# Shaping a small helical binder for MioC

The target is MioC from Paraglaciecola, a flavodoxin-like protein. Its binding site combines an acidic helix bearing Tyr17, the loop just before it, and neighboring loops around Ser55, Asp90 and Pro127.

Target sequence: MVDFEIIVGSVLGASEYVAEAIEEKLTEYKLTSQVHLSPDLTEISNAATWIICTSTHGAGDLPDNIHKFIKQVESTDLSGTTFILVGLGDSSYDTFCHGALKIEKILKNSGARLDTPALNIDVLNQPIPEHSAIQWLEIWLDSRG

Starting binder, with three helices and 63 residues: QVTEEDLARYKRMGSRKVGRKLTDEQFLEYMEARIRTLQADGNPEASELARMLKLIKEYLAAR

Here is the predicted structure of the unmutated complex.
């Protein structure tokens, strides 16, 4: 039983590094977490707070590794589940961070609650995206009390 | 602006994937191979890692 479930949309890209940095920061706060690089809703506790870290693929699609999880979410009542969200994108594309927007809508439609505005990181402007993610996470953790 | 803490994290993650502790040079080779895999698959995440690797190389050269 973990305090946080970290759900990653990407297994080879920058979102994996963001997720690891988040896991390490949570540990500094004495909070437990688990990283899911092949997320399966049957292995993810909805009693935990979810942290979604995802890239955007071509045409604004989500990375392939999270498609199973998304299908599971669309058919599940997630009332009472809380999440926060980090999206990575490249602002030179019209579909900048559309993957994160898609996940946000799907989770909310299934009843989950976004606890703070999503963080969208432009990798053109922040090529070490975990620095932004960690600063944002610290603010949120500190605000929870 | 890569920090020593960033580099340590990246090397731990790479070392976990390959099953042994990587030197800086072995880590750079690992990252370059990972980027080539993404490029071969047409995965746009390759550009994310390429930008990151450029900064890592600059940090190592200046260290």
């Amino acid at each position: 039983m973990v305090d946080f479930e970290i759900i990653v949309g990407s297994v080879l890209g920058a979102s994996e590094y963001v997720a690891e940095a988040i896991e390490e920061k949570l540990t500094e706060y004495k909070l437990t977490s688990q990283v899911h690089l092949s997320p399966d809703l049957t292995e993810i506790s909805n009693a935990a707070t979810w942290i979604i870290c995802t890239s955007t693929h071509g045409a604004g699609d989500l990375p392939d590794n999270i498609h199973k999880f998304i299908k599971q979410v669309e058919s599940t009542d997630l009332s009472g589940t809380t999440f926060i969200l980090v999206g990575l994108g490249d602002s030179s594309y019209d579909t900048f961070c559309h993957g994160a927007l898609k996940i946000e809508k799907i989770l909310k439609n299934s009843g989950a609650r976004l606890d703070t505005p999503a963080l969208n990181i432009d990798v053109l402007n922040q090529p070490i995206p975990e620095h932004s993610a960690i600063q944002w996470l610290e603010i949120w953790l500190d605000s929870r009390g | 602006q890569v920090t020593e803490e960033d580099l340590a994290r990246y090397k731990r993650m790479g070392s976990r994937k390959v099953g042994r502790k990587l030197t800086d040079e072995q880590f750079l080779e690992y990252m370059e191979a990972r980027i080539r895999t993404l490029q071969a698959d047409g995965n746009p995440e390759a550009s994310e890692l390429a930008r990151m690797l450029k900064l890592i190389k600059e940090y190592l050269a200046a260290r």

All structures and binding outcomes here come from computation, not measurement. Each step makes two substitutions in the parent, the best binder so far, and is judged against it.

## Helix 3 and the far side of the site

Problem: In helix 3, binder Leu49 rests on target Gly13, Ala14 and Tyr17, while Arg51 pairs with target Asp90 and touches Leu124. What do L49M and R51K do?

Solution: Predicted binding is essentially unchanged, and the parent stays. Methionine still covers target Gly13 and Tyr17, and lysine hydrogen-bonds to the Leu124 backbone. The Asp90 salt bridge seems dispensable.

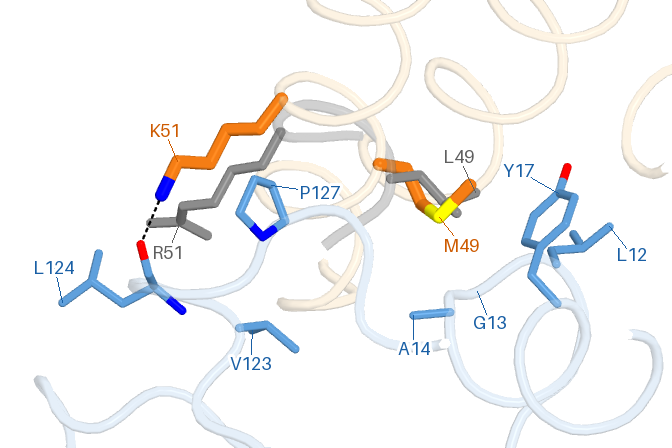
L49M and R51K near target Gly13, Tyr17 and Leu124, with old side chains gray, new ones orange and target residues blue. Throughout, dashed lines are the polar contacts of just the one model drawn; some don't hold up in repeat predictions, and the text doesn't count them.

## Along the target's acidic helix

Problem: In helix 1, binder Asp6 hydrogen-bonds to target His131 near Glu130, and Tyr10 contacts target Tyr17 and Glu130. How do D6P and Y10D fare?

Solution: They are computed to be strongly unfavorable, and no reliable bound structure emerges. Proline may disturb the helix, while aspartate would put negative charge beside target Glu130.

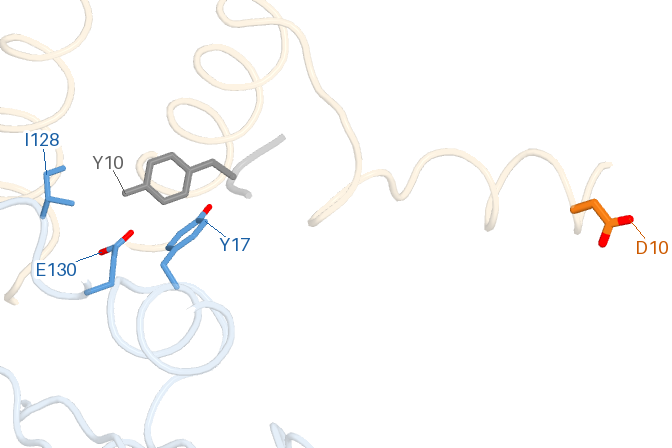
Y10D overlaid on the parent's pose, near target Tyr17 and Glu130.

Problem: Binder Leu49 still sits on target Gly13, Ala14 and Tyr17, and Arg51 by target Asp90 and Leu124. What about L49A with R51Y?

Solution: The predicted effect is sharply negative, with the binder's placement uncertain. Alanine may be too small to fill leucine's space, though the substitutions cannot be separated here.

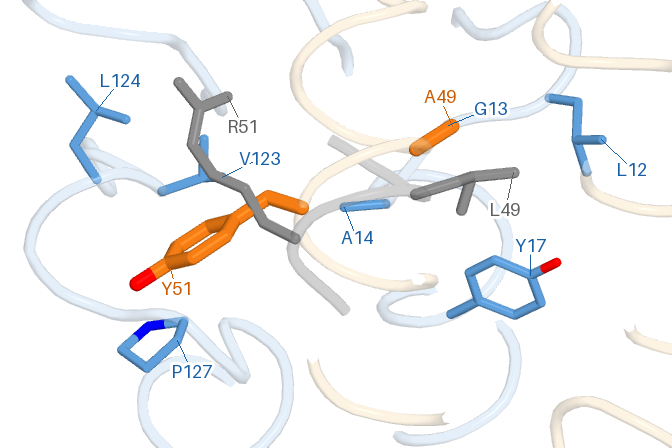
L49A and R51Y near target Ala14, Tyr17 and Leu124.

Problem: Binder Arg9, in helix 1, forms salt bridges with target Glu24 and Glu130. Asn43, in a binder loop, hydrogen-bonds to target His57. What follows from R9E and N43S?

Solution: Predicted binding is greatly reduced, again without a trustworthy complex. Placing a glutamate between two target glutamates probably turns attraction into repulsion.

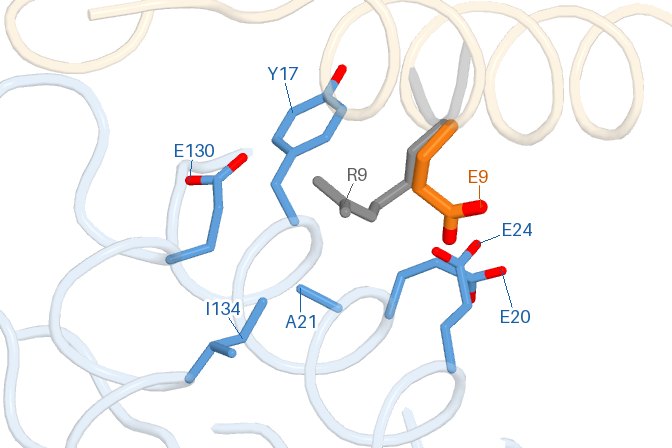
R9E overlaid on the parent's pose, near target Glu20, Glu24 and Glu130.

## Around target Leu12 and Tyr17

Problem: Binder Lys17 (helix 1) and Arg34 (helix 2) both pair with target Glu16. Arg34 also hydrogen-bonds to target Tyr17 and the Leu12 backbone. Do K17H and R34I matter?

Solution: The predicted effect is about neutral, so the parent stands. Histidine hydrogen-bonds to target Glu16, and both new residues lean on Leu12, perhaps offsetting the lost polar contacts.

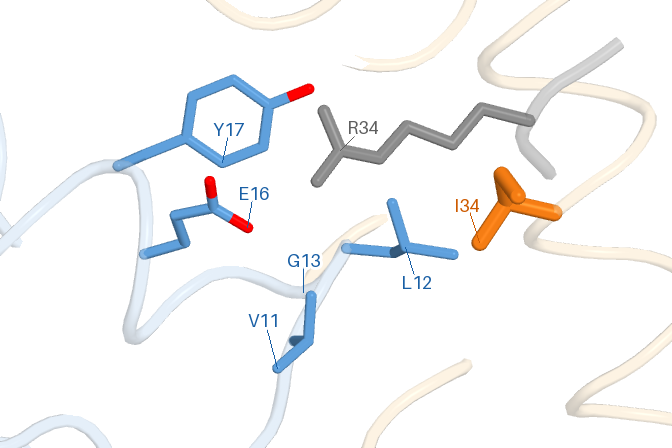
R34I near target Leu12, Glu16 and Tyr17.

Problem: Binder Arg9 bridges target Glu24 and Glu130, and Arg34 reaches target Leu12, Glu16 and Tyr17. What happens with R9M and R34Y?

Solution: The pair is expected to hurt badly. Methionine lies along the target helix but cannot form salt bridges, and tyrosine hydrogen-bonds to the target's Val11 and Leu12 backbone. Since the previous step tolerated losing Arg34, the missing charge at position 9 is a likely cause, although tyrosine's bulk may contribute.

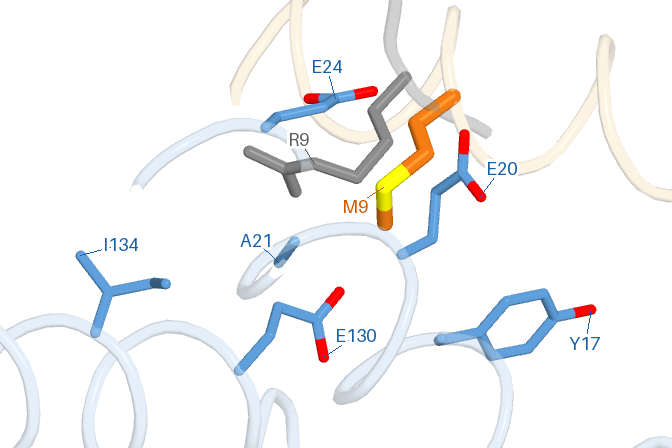
R9M near target Glu20, Glu24 and Glu130.

Problem: At the binder's tip, Gln1 grazes target His131. In helix 2, Met31 lies against target Tyr17. What comes of Q1E and M31Q?

Solution: They are predicted to boost binding greatly, and both enter the parent. Binder Glu1 only brushes the target, but Gln31 hydrogen-bonds to target Tyr17, whose hydroxyl suits a polar partner. Elsewhere, binder Glu45 gains a bond to the target's Gly13 backbone. Gln31 is the more visible explanation, but neither substitution is tested alone.

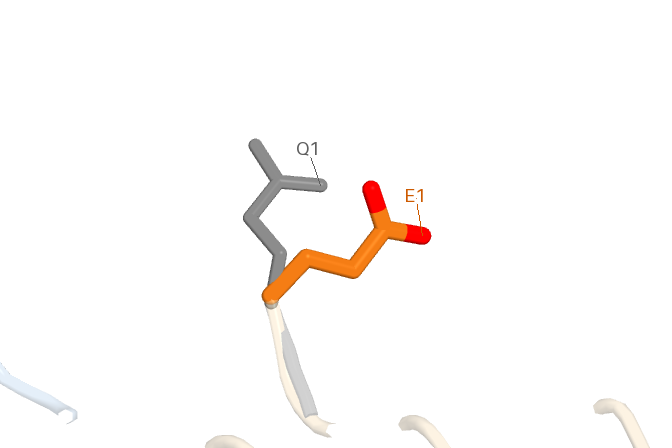
Q1E, with no target residue near enough to be drawn.

## The target's Ser10–Ala14 stretch

Problem: Binder Met13, in helix 1, covers target Glu16, Tyr17 and Glu20. Glu45, in helix 3, hydrogen-bonds to target Ser10 and the Gly13 backbone. How do M13H and E45L compare?

Solution: Predicted binding is much reduced. Histidine keeps methionine's contacts and adds a bond to target Glu16, whereas leucine merely touches Gly13. In flavodoxins this loop typically cradles a phosphate, so it plausibly prefers a carboxylate to a hydrocarbon.

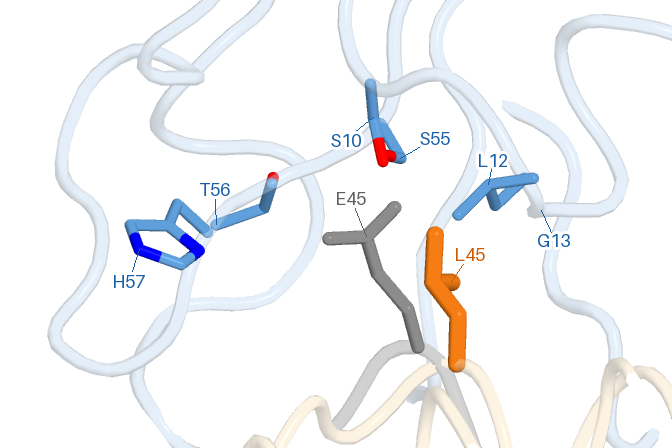
E45L near target Ser10, Gly13 and Ser55.

Problem: Binder Gln31 hydrogen-bonds to target Tyr17, and Leu49 sits on target Gly13 and Ala14. Where do Q31M and L49R lead?

Solution: They are computed to be highly unfavorable. Methionine finds no lasting contact, arginine lies against target Leu12 and Ala14, and binder Arg34 also loses its bond to target Tyr17. Both the lost bonds and a charge in a snug spot could be costly.

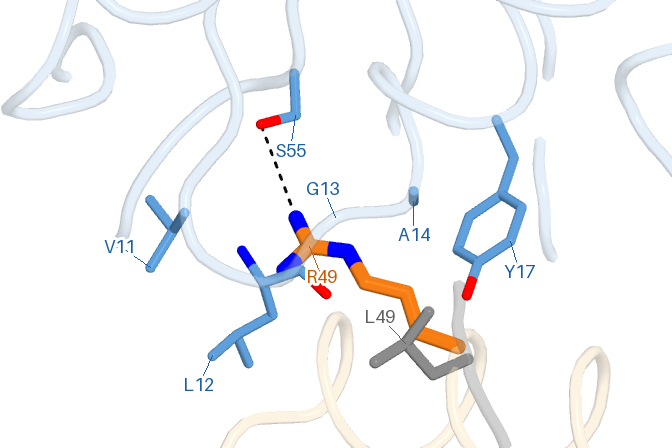
L49R near target Leu12, Gly13 and Ala14.

Problem: Next to Leu49, binder Glu48 in helix 3 hydrogen-bonds to target Ser55 and the Ala14 backbone. What if L49R comes with E48Q?

Solution: The predicted effect is negative, though less severely. Arginine hydrogen-bonds to target Gly13 and Tyr17, while glutamine abandons both of glutamate's bonds for the target's Pro127 backbone. The new bonds apparently do not make up for what is lost.

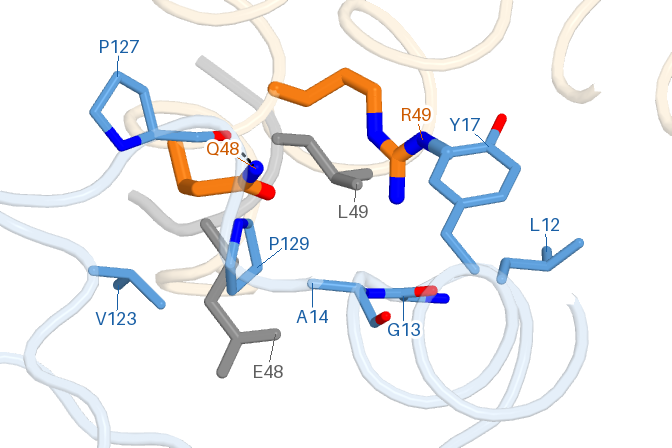
E48Q and L49R near target Gly13, Tyr17 and Pro127.

## The charged face of helix 1

Problem: Binder Arg12 pairs with target Glu24, and binder Lys17 with target Glu16. What is the effect of R12H and K17T?

Solution: These are predicted to diminish binding substantially. Histidine scarcely reaches target Glu20, and threonine holds no contact. Both are probably too short, whereas the earlier histidine at binder position 17 still reached target Glu16.

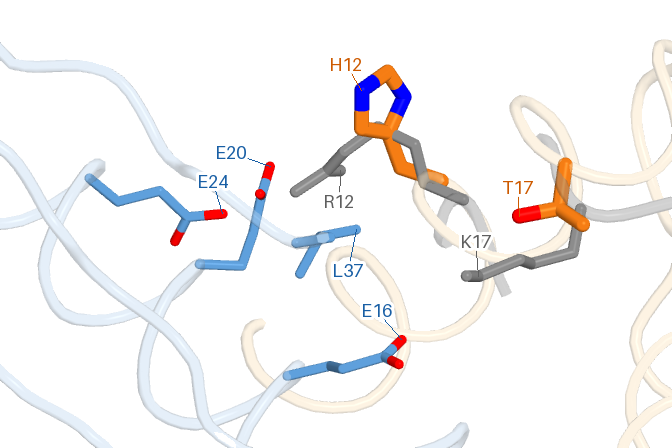
R12H and K17T near target Glu16, Glu20 and Glu24.

Problem: Binder Arg16, in helix 1, pairs with target Glu20, and Arg51 now rests on target Leu124 and Pro127. How do R16Q and R51Y turn out?

Solution: Predicted binding is improved, and both are carried forward. Glutamine makes no stable contact, but binder Arg12 takes over target Glu20. Tyrosine hydrogen-bonds to target Asp90 and spreads across Val123, Leu124 and Pro127, a plausible fit for a ring with a polar tip. This suggests that L49A drove the earlier loss with R51Y, though the parents differ.

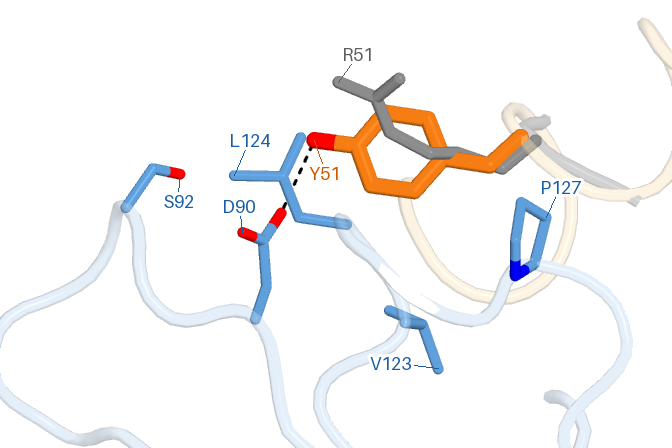
R51Y near target Asp90, Val123, Leu124 and Pro127.

## Across the target's loops

Problem: Binder Glu48 bonds to target Ala14 and Ser55, and Leu55, further along helix 3, touches target Pro127 and Ile128. What do E48H and L55I bring?

Solution: They are expected to hurt considerably. Histidine turns to the target's Pro127 backbone, as glutamine did, and isoleucine loses target Ile128. Weaker anchoring at both positions may explain it.

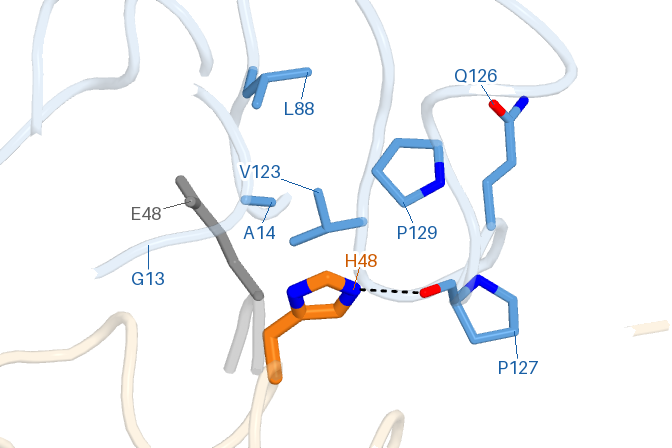
E48H near target Ala14, Val123 and Pro127.

Problem: Binder Arg9 holds target Glu24 and Glu130, while Glu45 bonds to target Ser10 and Gly13. What results from R9Y and E45Q?

Solution: The predicted effect is strongly negative. The binder shifts, leaving tyrosine at target Leu12 and Glu16 and glutamine against His57. The two original charges may help set its position.

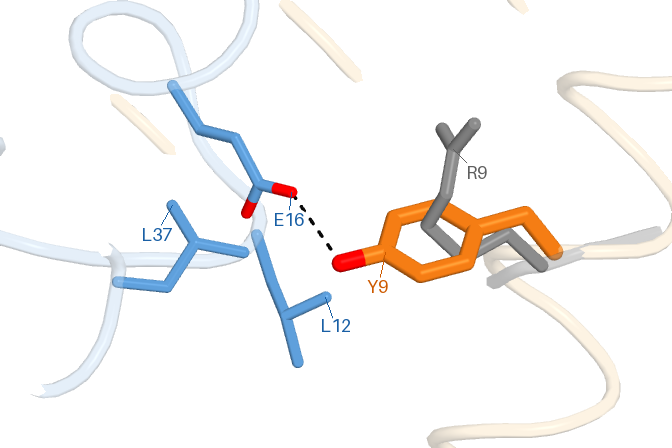
R9Y near target Leu12 and Glu16, with the old binder overlaid on the new pose.

Problem: Binder Arg34 bonds to target Tyr17 and the Leu12 backbone, and Leu49 covers target Gly13 and Ala14. How about R34W with L49M?

Solution: Predicted binding is markedly reduced. Tryptophan keeps the Leu12 bond but drops the one to Tyr17, which methionine now touches. Binder Glu45 and Glu48 lose their bonds to the target backbone. L49M was tolerated in an earlier parent, so the bulky ring is the likelier cause.

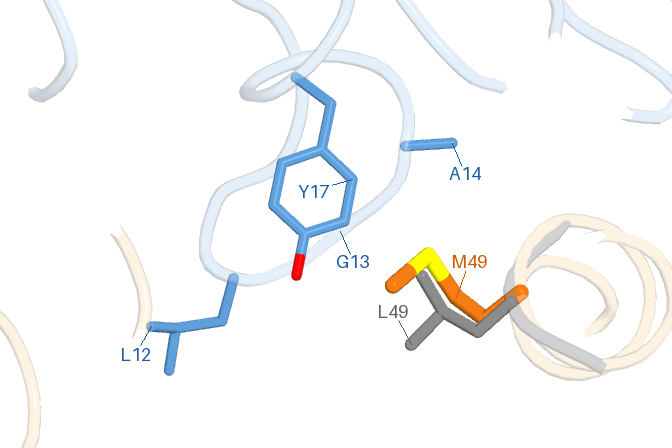
L49M near target Gly13, Ala14 and Tyr17.

Problem: Binder Pro44 opens helix 3 against target Gly58 and Tyr93, and Glu48 bonds to target Ala14 and Ser55. What do P44F and E48V change?

Solution: The combination is computed to be very unfavorable. Phenylalanine reaches target Ser55, Gly89, Asp90 and Val123, while valine touches only Val123. Binder Ser47 and Tyr51 lose their bonds to target Asp90. Greasy contact seems a poor replacement for this polar network.

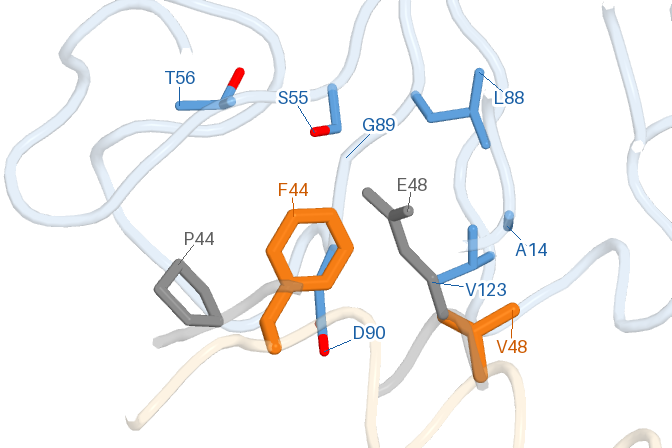
P44F and E48V near target Ser55, Asp90 and Val123.

Problem: Binder Arg34 bonds to target Leu12 and Tyr17, and Leu55 meets target Pro127 and Ile128. What is predicted for R34M and L55F?

Solution: They are expected to hurt a great deal. Methionine only rests on target Leu12, and phenylalanine loses Ile128. Isoleucine at position 34 made a similar trade harmlessly in an earlier parent, which points tentatively to position 55.

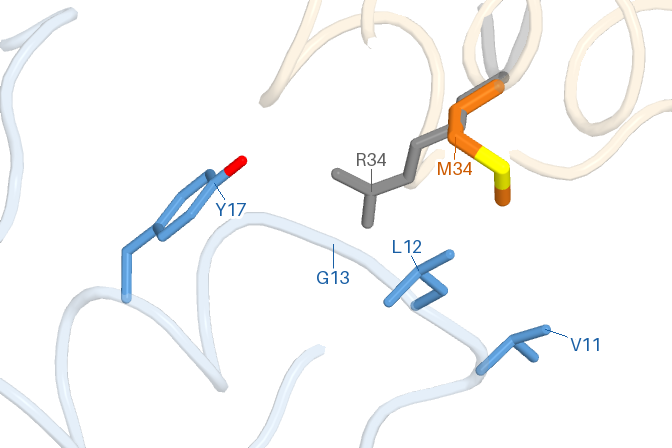
R34M near target Leu12 and Tyr17.

## What the target wants

The best design carries Q1E, R16Q, M31Q and R51Y. Its modelled interface is confident, and its predicted binding is far better than the starting binder's.

Final sequence: EVTEEDLARYKRMGSQKVGRKLTDEQFLEYQEARIRTLQADGNPEASELAYMLKLIKEYLAAR

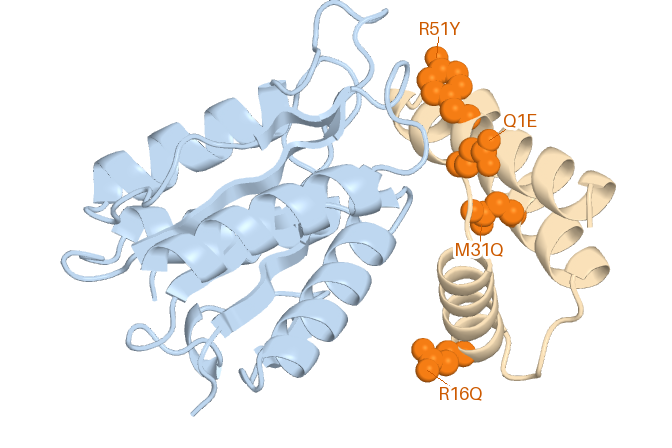
The final complex, with the target pale blue, the binder pale orange and side chains changed from the start as orange spheres.

Because substitutions come in pairs, preferences at single positions are inferences. The predictions favor long, positive side chains at binder positions 9 and 12 facing the target's glutamates, and a residue at 17 that reaches target Glu16. Around target Tyr17, they favor binder Tyr10 and Met13 for packing and Gln31 for hydrogen bonding.

In helix 3, they favor glutamates at 45 and 48, bonding to target Ser10, Gly13, Ala14 and Ser55. Leucine suits positions 49 and 55, and tyrosine at 51 spans target Asp90 and the nonpolar patch beside it.

They disfavor new acids at binder positions 9 and 10, aromatic rings at 34, alanine or arginine at 49, and any of the replacements tried for Glu45, Glu48 or Leu55.